Researcher: What surface of the target does this binder cover?

Modeller: A mostly helical face of a DUSAM domain-containing protein from Haloferax, where hydrophobic side chains lie among charged and polar ones. Nothing here is measured in a lab: the structures are predicted, and each effect is judged from the computed interface.

Researcher: The target, possibly one domain of that protein, is: MTDAVDLPVRVRDALTAAFGDAREAIRSGDTETARECTEKASRILQHKVPPSPLKEQLKHGLAAVERTVADEPLVASEYLRLMKQLLDE

The starting binder, a nanobody, is: EVQLVESGGGLVQPGGSLRLSCAASGGASLDFFVGWFRQAPGKEREFVAAILTESGTTAYADSVKGRFTISADNSKNTAYLQMNSLKPEDTAVYYCAKENPERGLDWGQGTLVTVSS

Predicted structure:
Amino acid sequence: MTDAVDLPVRVRDALTAAFGDAREAIRSGDTETARECTEKASRILQHKVPPSPLKEQLKHGLAAVERTVADEPLVASEYLRLMKQLLDE
Amino acid sequence: EVQLVESGGGLVQPGGSLRLSCAASGGASLDFFVGWFRQAPGKEREFVAAILTESGTTAYADSVKGRFTISADNSKNTAYLQMNSLKPEDTAVYYCAKENPERGLDWGQGTLVTVSS
Repeated sequence: MTDAVDLPVRVRDALTAAFGDAREAIRSGDTETARECTEKASRILQHKVPPSPLKEQLKHGLAAVERTVADEPLVASEYLRLMKQLLDE
Repeated sequence: EVQLVESGGGLVQPGGSLRLSCAASGGASLDFFVGWFRQAPGKEREFVAAILTESGTTAYADSVKGRFTISADNSKNTAYLQMNSLKPEDTAVYYCAKENPERGLDWGQGTLVTVSS
């Protein structure tokens, strides 16, 4: 569980913050803010993360969050937690 | 069509162990997200454990951390939840869930775990 990708610290921190902000928005029932946070994360991923298995997993996870955030917020929150853990490994 | 079948539930004494299984069928694989959730009588469904099957990355609810272990066997399209040191508060119907690209998640029907003397 340590397939770490060498990301600049600023990129890793920005992604971690966006995932955390999305989880906070989900906890307060603010689906629109959650989507804004995941869209921000998607742009960071697209522009600042090189092609890698990590990039593909995070792209997948963000799409899964979008599909679940309105109707399955508990699940969307856990996708975001898992994505944060991928960044730490 | 994906079908998820949970098994392994039952009656067990406090301190005992159970292993739950969640098998995917219908040509589906356990790609990406697989999770276990539970619902006790009169309570809302809550998260228990999840795994990202490609990386092996796991997450656990605080209440089960150190006692429960999630794993997946992709060759059998089956996820497992090993539950050790069971407590009466673990009594619930346990549901497995798998990512569904169209609907978000597929859910199993649930398996009852009762921890009681």

Numbering is sequential along each chain, with no antibody scheme. Each mutant is built on, and compared with, the best design so far, the incumbent. Does Ala50Leu with Thr57Arg strengthen or weaken the complex?

Modeller: It weakens the predicted complex greatly. In the binder's CDR2 loop, Ala50 grazes target Leu82, while Thr57 rests against target Gln85 and hydrogen-bonds to Glu89. The mutant has no reliable pose. Either larger side chain might crowd the helix, but their effects cannot be separated.

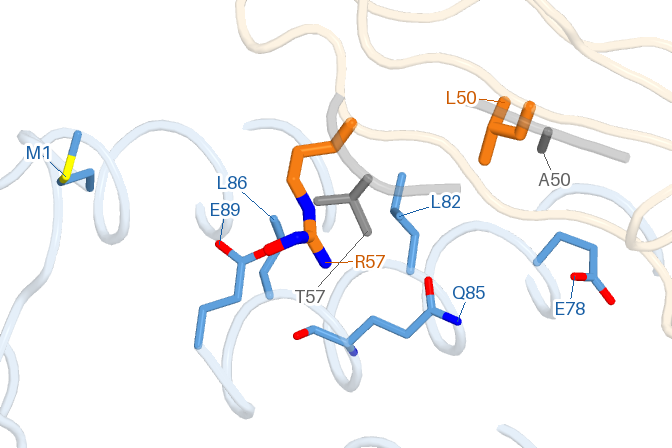
Ala50Leu and Thr57Arg, with old side chains gray, new ones orange, and target residues including Leu82, Gln85 and Glu89 blue. The close-ups each come from a single predicted structure, whose polar contacts are dashed; the description keeps to bonds found in a majority of the models.

Researcher: Could Pro101Ile cost the binder some of its grip?

Modeller: No, the predicted grip stays about the same. This CDR3 residue hydrogen-bonds to target Arg67 through its backbone, which isoleucine does too. Binder Ala59 gains contact with target Arg81 without evident benefit, so proline stays.

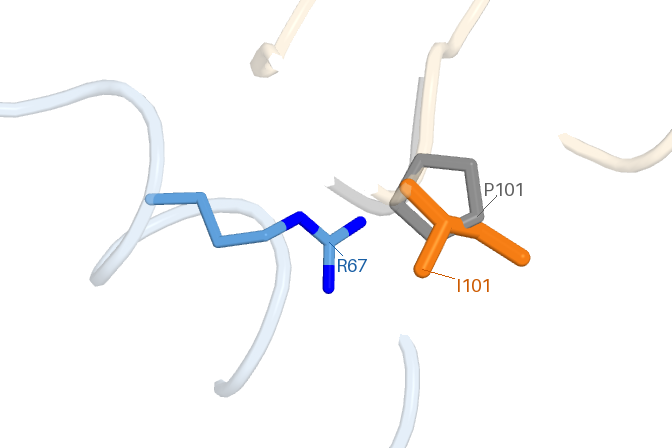
Pro101Ile beside target Arg67.

Researcher: Tighter or looser binding after Phe32Gly?

Modeller: Far looser, as modelled. Phe32, in the binder's CDR1, lies against target His60, and with glycine there the binder cannot be placed confidently. Losing the ring probably removes useful packing and may make the loop floppier.

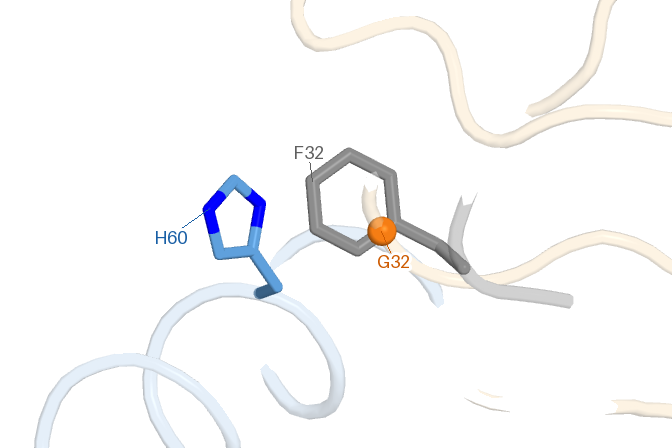
Phe32Gly beside target His60.

Researcher: Does Gly56Gln strengthen or weaken the complex?

Modeller: It does neither in the prediction, and is not kept. Neither residue at this CDR2 position holds a lasting contact with the target, which may explain the indifference.

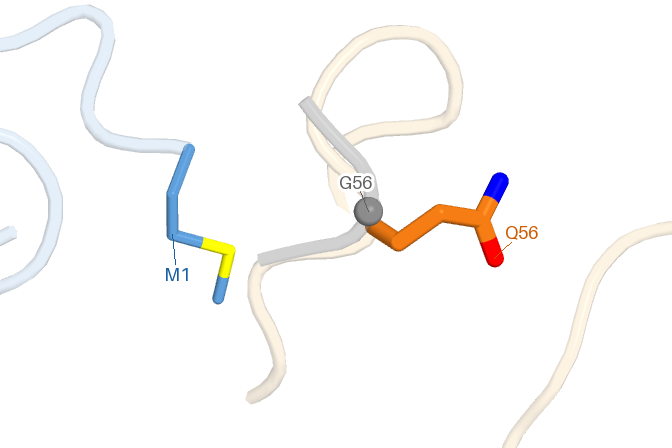
Gly56Gln with target Met1.

Researcher: Could Phe32Ile with Phe33Met loosen the binder's hold?

Modeller: Yes, the computed hold loosens sharply. The pair removes two CDR1 rings, one against target His60 and the other against target Val75, Tyr79 and Leu82, and no dependable pose emerges. Both replacements are hydrophobic, suggesting that greasiness alone is not enough for at least one of these sites.

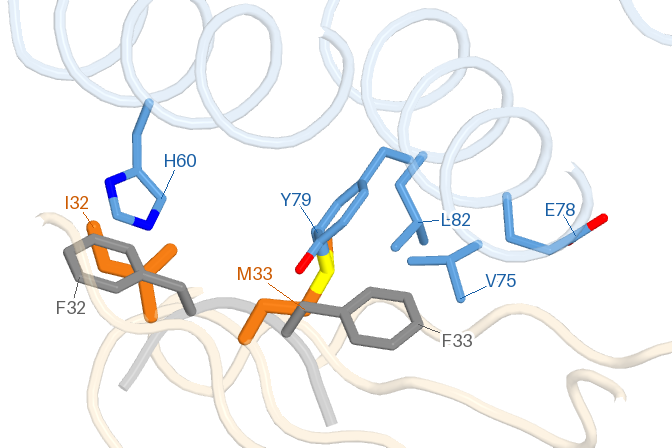
Phe32Ile and Phe33Met with target His60, Val75, Tyr79 and Leu82.

Researcher: Tighter or looser after Leu52Phe with Thr57Leu?

Modeller: Much looser, by prediction. In CDR2, Leu52 sits against target Leu82 and Leu86, and Thr57 donates a hydrogen bond to target Glu89. Both substitutions add bulk and one removes that hydroxyl, but the mutant's placement is too uncertain to show which matters.

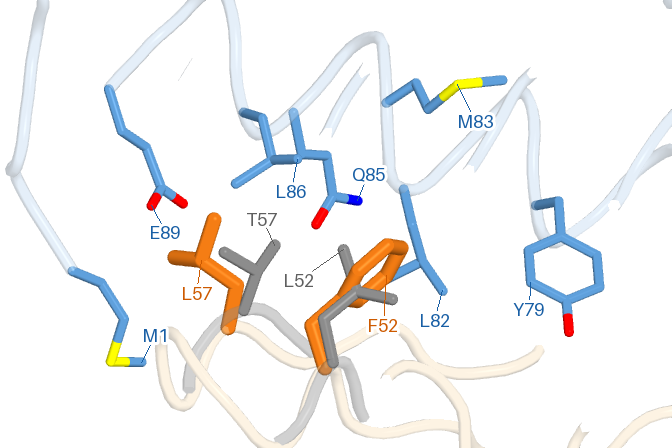
Leu52Phe and Thr57Leu laid onto the incumbent's pose, with target Leu82, Gln85, Leu86 and Glu89.

Researcher: Is the complex stronger or weaker with Ala50Tyr and Thr58Ile?

Modeller: It is predicted to be far weaker. Both original CDR2 residues only brush target Leu82, with binder Thr58 also skimming target Gln85, and the mutant finds no convincing pose. Both mutants that enlarge binder Ala50 fare badly, hinting at limited room, though each carries another substitution.

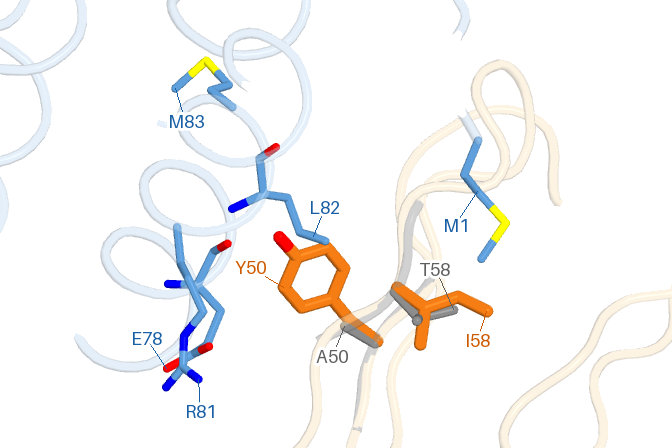
Ala50Tyr and Thr58Ile laid onto the incumbent's pose, with target Glu78, Arg81 and Leu82.

Researcher: Could Phe32Leu with Leu52Gly cost some grip?

Modeller: Yes, a great deal of the modelled grip. The ring against target His60 goes, as does the side chain against target Leu82 and Leu86, leaving no trustworthy pose. Reduced packing at either site could be responsible.

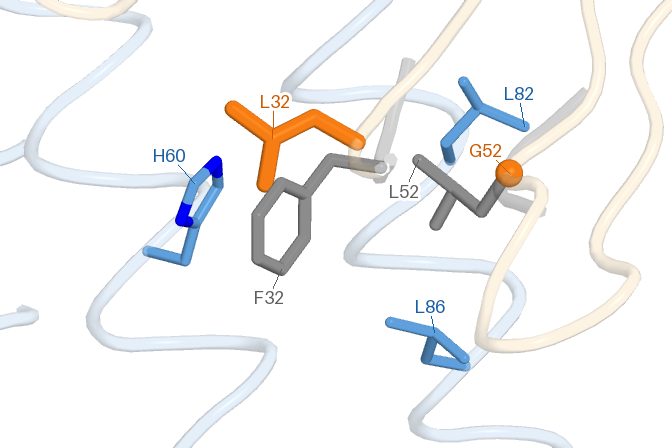
Phe32Leu and Leu52Gly laid onto the incumbent's pose, with target His60, Leu82 and Leu86.

Researcher: Tighter or looser binding after Pro101Tyr?

Modeller: Looser, in the prediction. Proline's backbone bonds to target Arg67, whereas the mutant cannot be positioned with confidence. Since isoleucine is tolerated here, the trouble is more likely tyrosine's large ring than the loss of proline's rigidity.

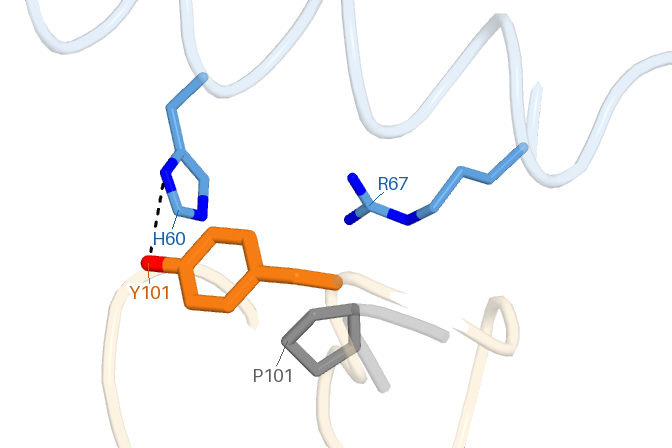
Pro101Tyr with target His60 and Arg67.

Researcher: Does Glu54Arg with Thr57Val strengthen or weaken the complex?

Modeller: It strengthens the predicted complex, and this CDR2 mutant replaces the starting design as incumbent. Binder residue 54 only grazes target Gln57, before and after. Binder Val57 still rests on target Gln85 but loses threonine's hydrogen bond to Glu89, so the contacts do not explain the gain. Valine offers threonine's shape with a less polar surface, and arginine may suit the target's acidic residues, but neither is tested alone.

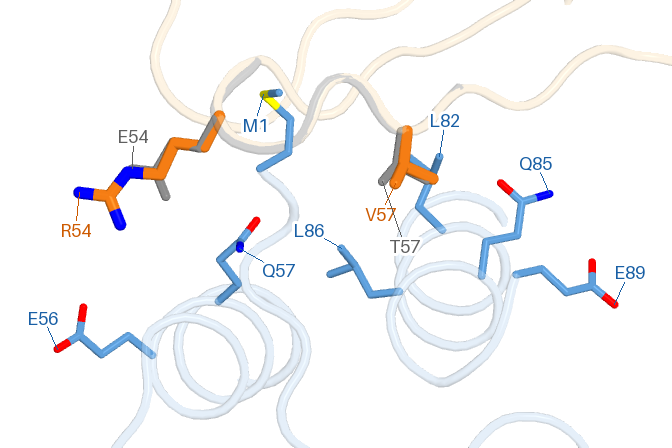
Glu54Arg and Thr57Val with target Glu56, Gln57, Gln85 and Glu89.

Researcher: Could Ala28Thr loosen the grip?

Modeller: No, the expected grip is much as before. This CDR1 position makes no persistent target contact with either side chain, and the incumbent keeps alanine.

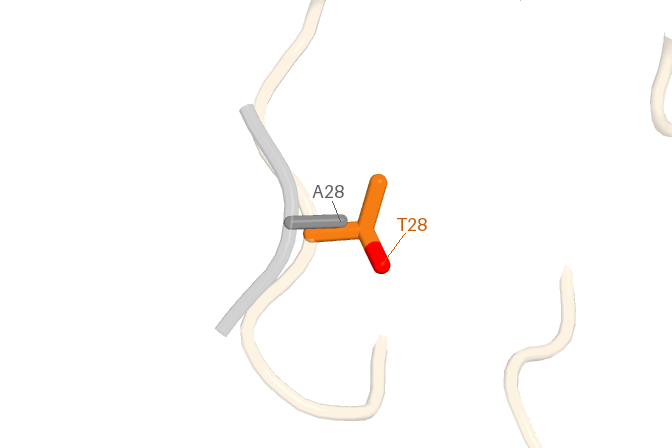
Ala28Thr, with no target residue close enough to draw.

Researcher: Tighter or looser after Phe33Val with Leu105Trp?

Modeller: Far looser, as computed. Binder Phe33 covers target Val75, Tyr79 and Leu82, while Leu105 in CDR3 leans on target Glu72 and Val75. The mutant lacks a credible pose. Valine may leave a gap, tryptophan may crowd its neighbours, or both.

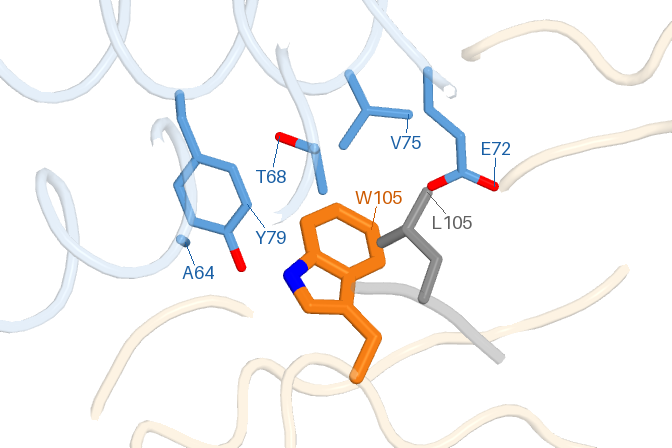
Leu105Trp with target Thr68, Glu72 and Val75.

Researcher: Does Leu30Ile with Leu52Phe make the complex stronger or weaker?

Modeller: Far stronger, by prediction, and both substitutions enter the incumbent. Residue 30 in CDR1 has no stable target contact either way. At binder position 52, phenylalanine keeps leucine's contacts with target Leu82 and Leu86 and adds Tyr79 and Met83. That wider hydrophobic coverage is the likelier cause, though it is not isolated. The earlier failure of Leu52Phe may therefore reflect its partner, Thr57Leu, or the different background.

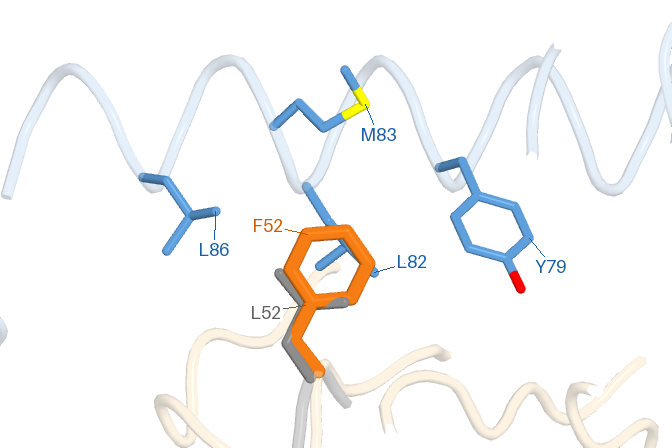
Leu52Phe with target Tyr79, Leu82, Met83 and Leu86.

Researcher: Could Phe32Tyr with Asn100Val cost the binder some of its hold?

Modeller: Yes, the predicted hold loosens greatly. Binder Phe32 by now nestles against target Gln57, His60, Gly61 and Tyr79, while Asn100 in CDR3 just brushes target Arg67. No reliable pose remains. An added hydroxyl might fit poorly in that snug site, or valine might distort CDR3.

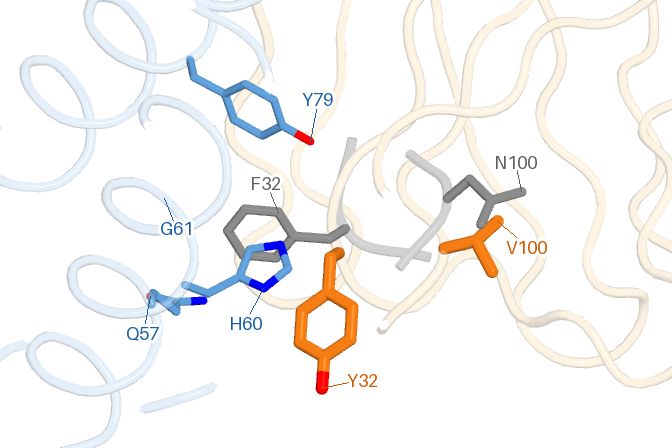
Phe32Tyr and Asn100Val with target Gln57, His60, Gly61 and Tyr79.

Researcher: Tighter or looser binding after Leu105Ser?

Modeller: Tighter, as modelled, and this becomes the incumbent. Leucine's packing against target Glu72 and Val75 gives way to hydrogen bonds to Glu72 from both serine's backbone and its hydroxyl. Binder Asn100 and Pro101 also gain backbone bonds to target Arg67. In exchange, binder Phe32 loses its packing with target Gln57, binder Trp107 its packing with target Glu72, and binder Glu99 its hydrogen bond to target Tyr79. A small donor plausibly suits the carboxylate better and lets CDR3 settle.

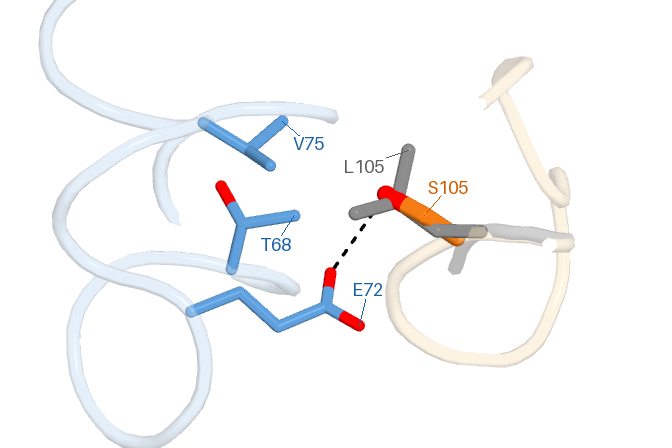
Leu105Ser with target Thr68, Glu72 and Val75.

Researcher: Does Phe52Gln with Glu102Trp strengthen or weaken the complex?

Modeller: It weakens the computed complex severely. Where phenylalanine presses against target Tyr79, Leu82, Met83 and Leu86, glutamine merely skims target Gln57, Leu82 and Leu86. Binder Phe32 also loses target Gly61 and Tyr79, and binder Ala59 loses target Leu82. Residue 102 in CDR3 only grazes target Arg67 either way, so a polar amide on the hydrophobic patch is the likelier culprit.

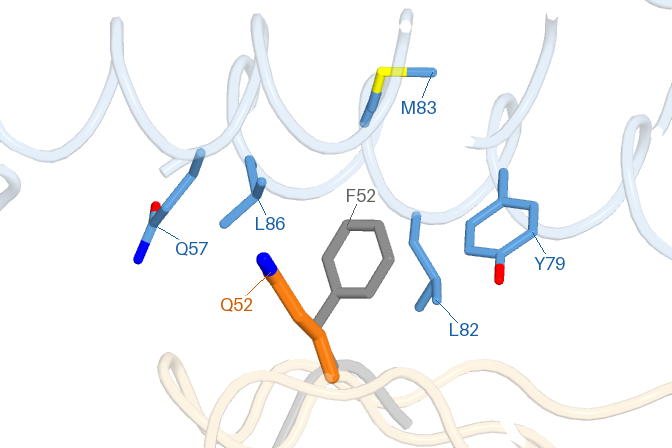
Phe52Gln with target Tyr79, Leu82, Met83 and Leu86.

Researcher: Could Ala59Trp with Glu99Gln cost some grip?

Modeller: Yes, the predicted grip falls steeply. Ala59 in CDR2 fits against target Arg81 and Leu82. Glu99 in CDR3 touches and hydrogen-bonds to target His60 and forms a salt bridge with Arg67. The mutant cannot be placed reliably. Tryptophan may be too large, and neutral glutamine cannot form the salt bridge, so either could contribute.

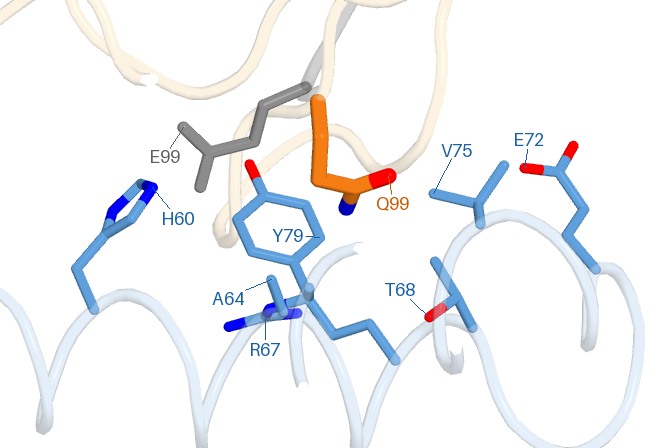
Glu99Gln with target His60, Arg67 and Tyr79.

Researcher: Tighter or looser after Phe33Met alone?

Modeller: Far looser in the prediction, so phenylalanine stays. Methionine keeps target Tyr79 and Leu82 but trades Val75 for Gly61. Binder Phe32 and Phe52 both lose contact with target Tyr79, although binder Val57 gains one with target Glu89. The rigid ring seems to organize the neighbouring aromatics in a way a flexible chain does not.

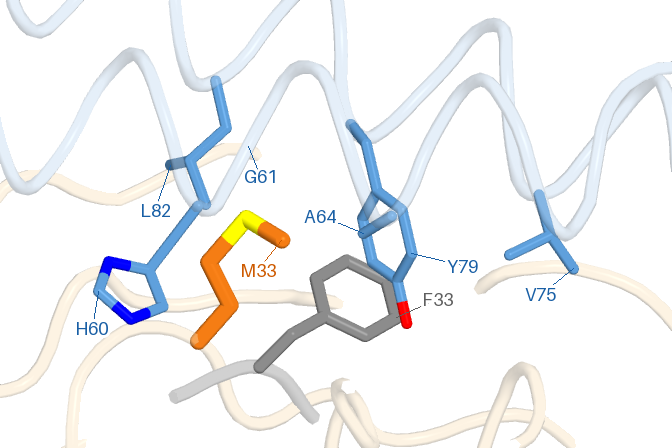
Phe33Met with target Gly61, Val75, Tyr79 and Leu82.

Researcher: Which design is best overall?

Modeller: The one carrying Leu30Ile, Leu52Phe, Glu54Arg, Thr57Val and Leu105Ser. It is predicted to bind far better than the start, with a confidently modelled interface.

Its sequence is: EVQLVESGGGLVQPGGSLRLSCAASGGASIDFFVGWFRQAPGKEREFVAAIFTRSGVTAYADSVKGRFTISADNSKNTAYLQMNSLKPEDTAVYYCAKENPERGSDWGQGTLVTVSS

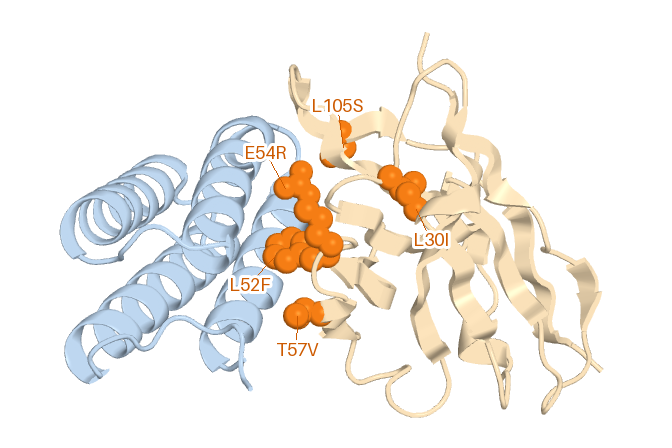
The whole final complex, target pale blue and binder pale orange, with side chains that differ from the start as orange spheres.

Researcher: What does this target want from a binder?

Modeller: The predictions favor an aromatic core of binder Phe32, Phe33 and Phe52 around target Tyr79, spreading over target His60, Val75, Leu82, Met83 and Leu86. Single substitutions support the first two rings, while the case for the third rests on paired ones. The binder's framework residues Phe37, Phe47, Tyr60 and Trp107 extend the contact, but their importance is untested.

Beside that core, the predictions favor polar partners in CDR3: Ser105 for target Glu72, acidic Glu99 for target His60 and Arg67, and backbone bonds from binder positions 100 and 101 to that same arginine. In CDR2, compact Val57 suits target Gln85 and Leu86, at least alongside binder Arg54, and a hydrogen bond to target Glu89 appears dispensable.

They disfavor replacing the core phenylalanines, even with methionine at binder position 33, and placing tyrosine at 101. Larger side chains at binder positions 50, 57, 59 and 105 also look best avoided, though each of those warnings comes only from paired substitutions.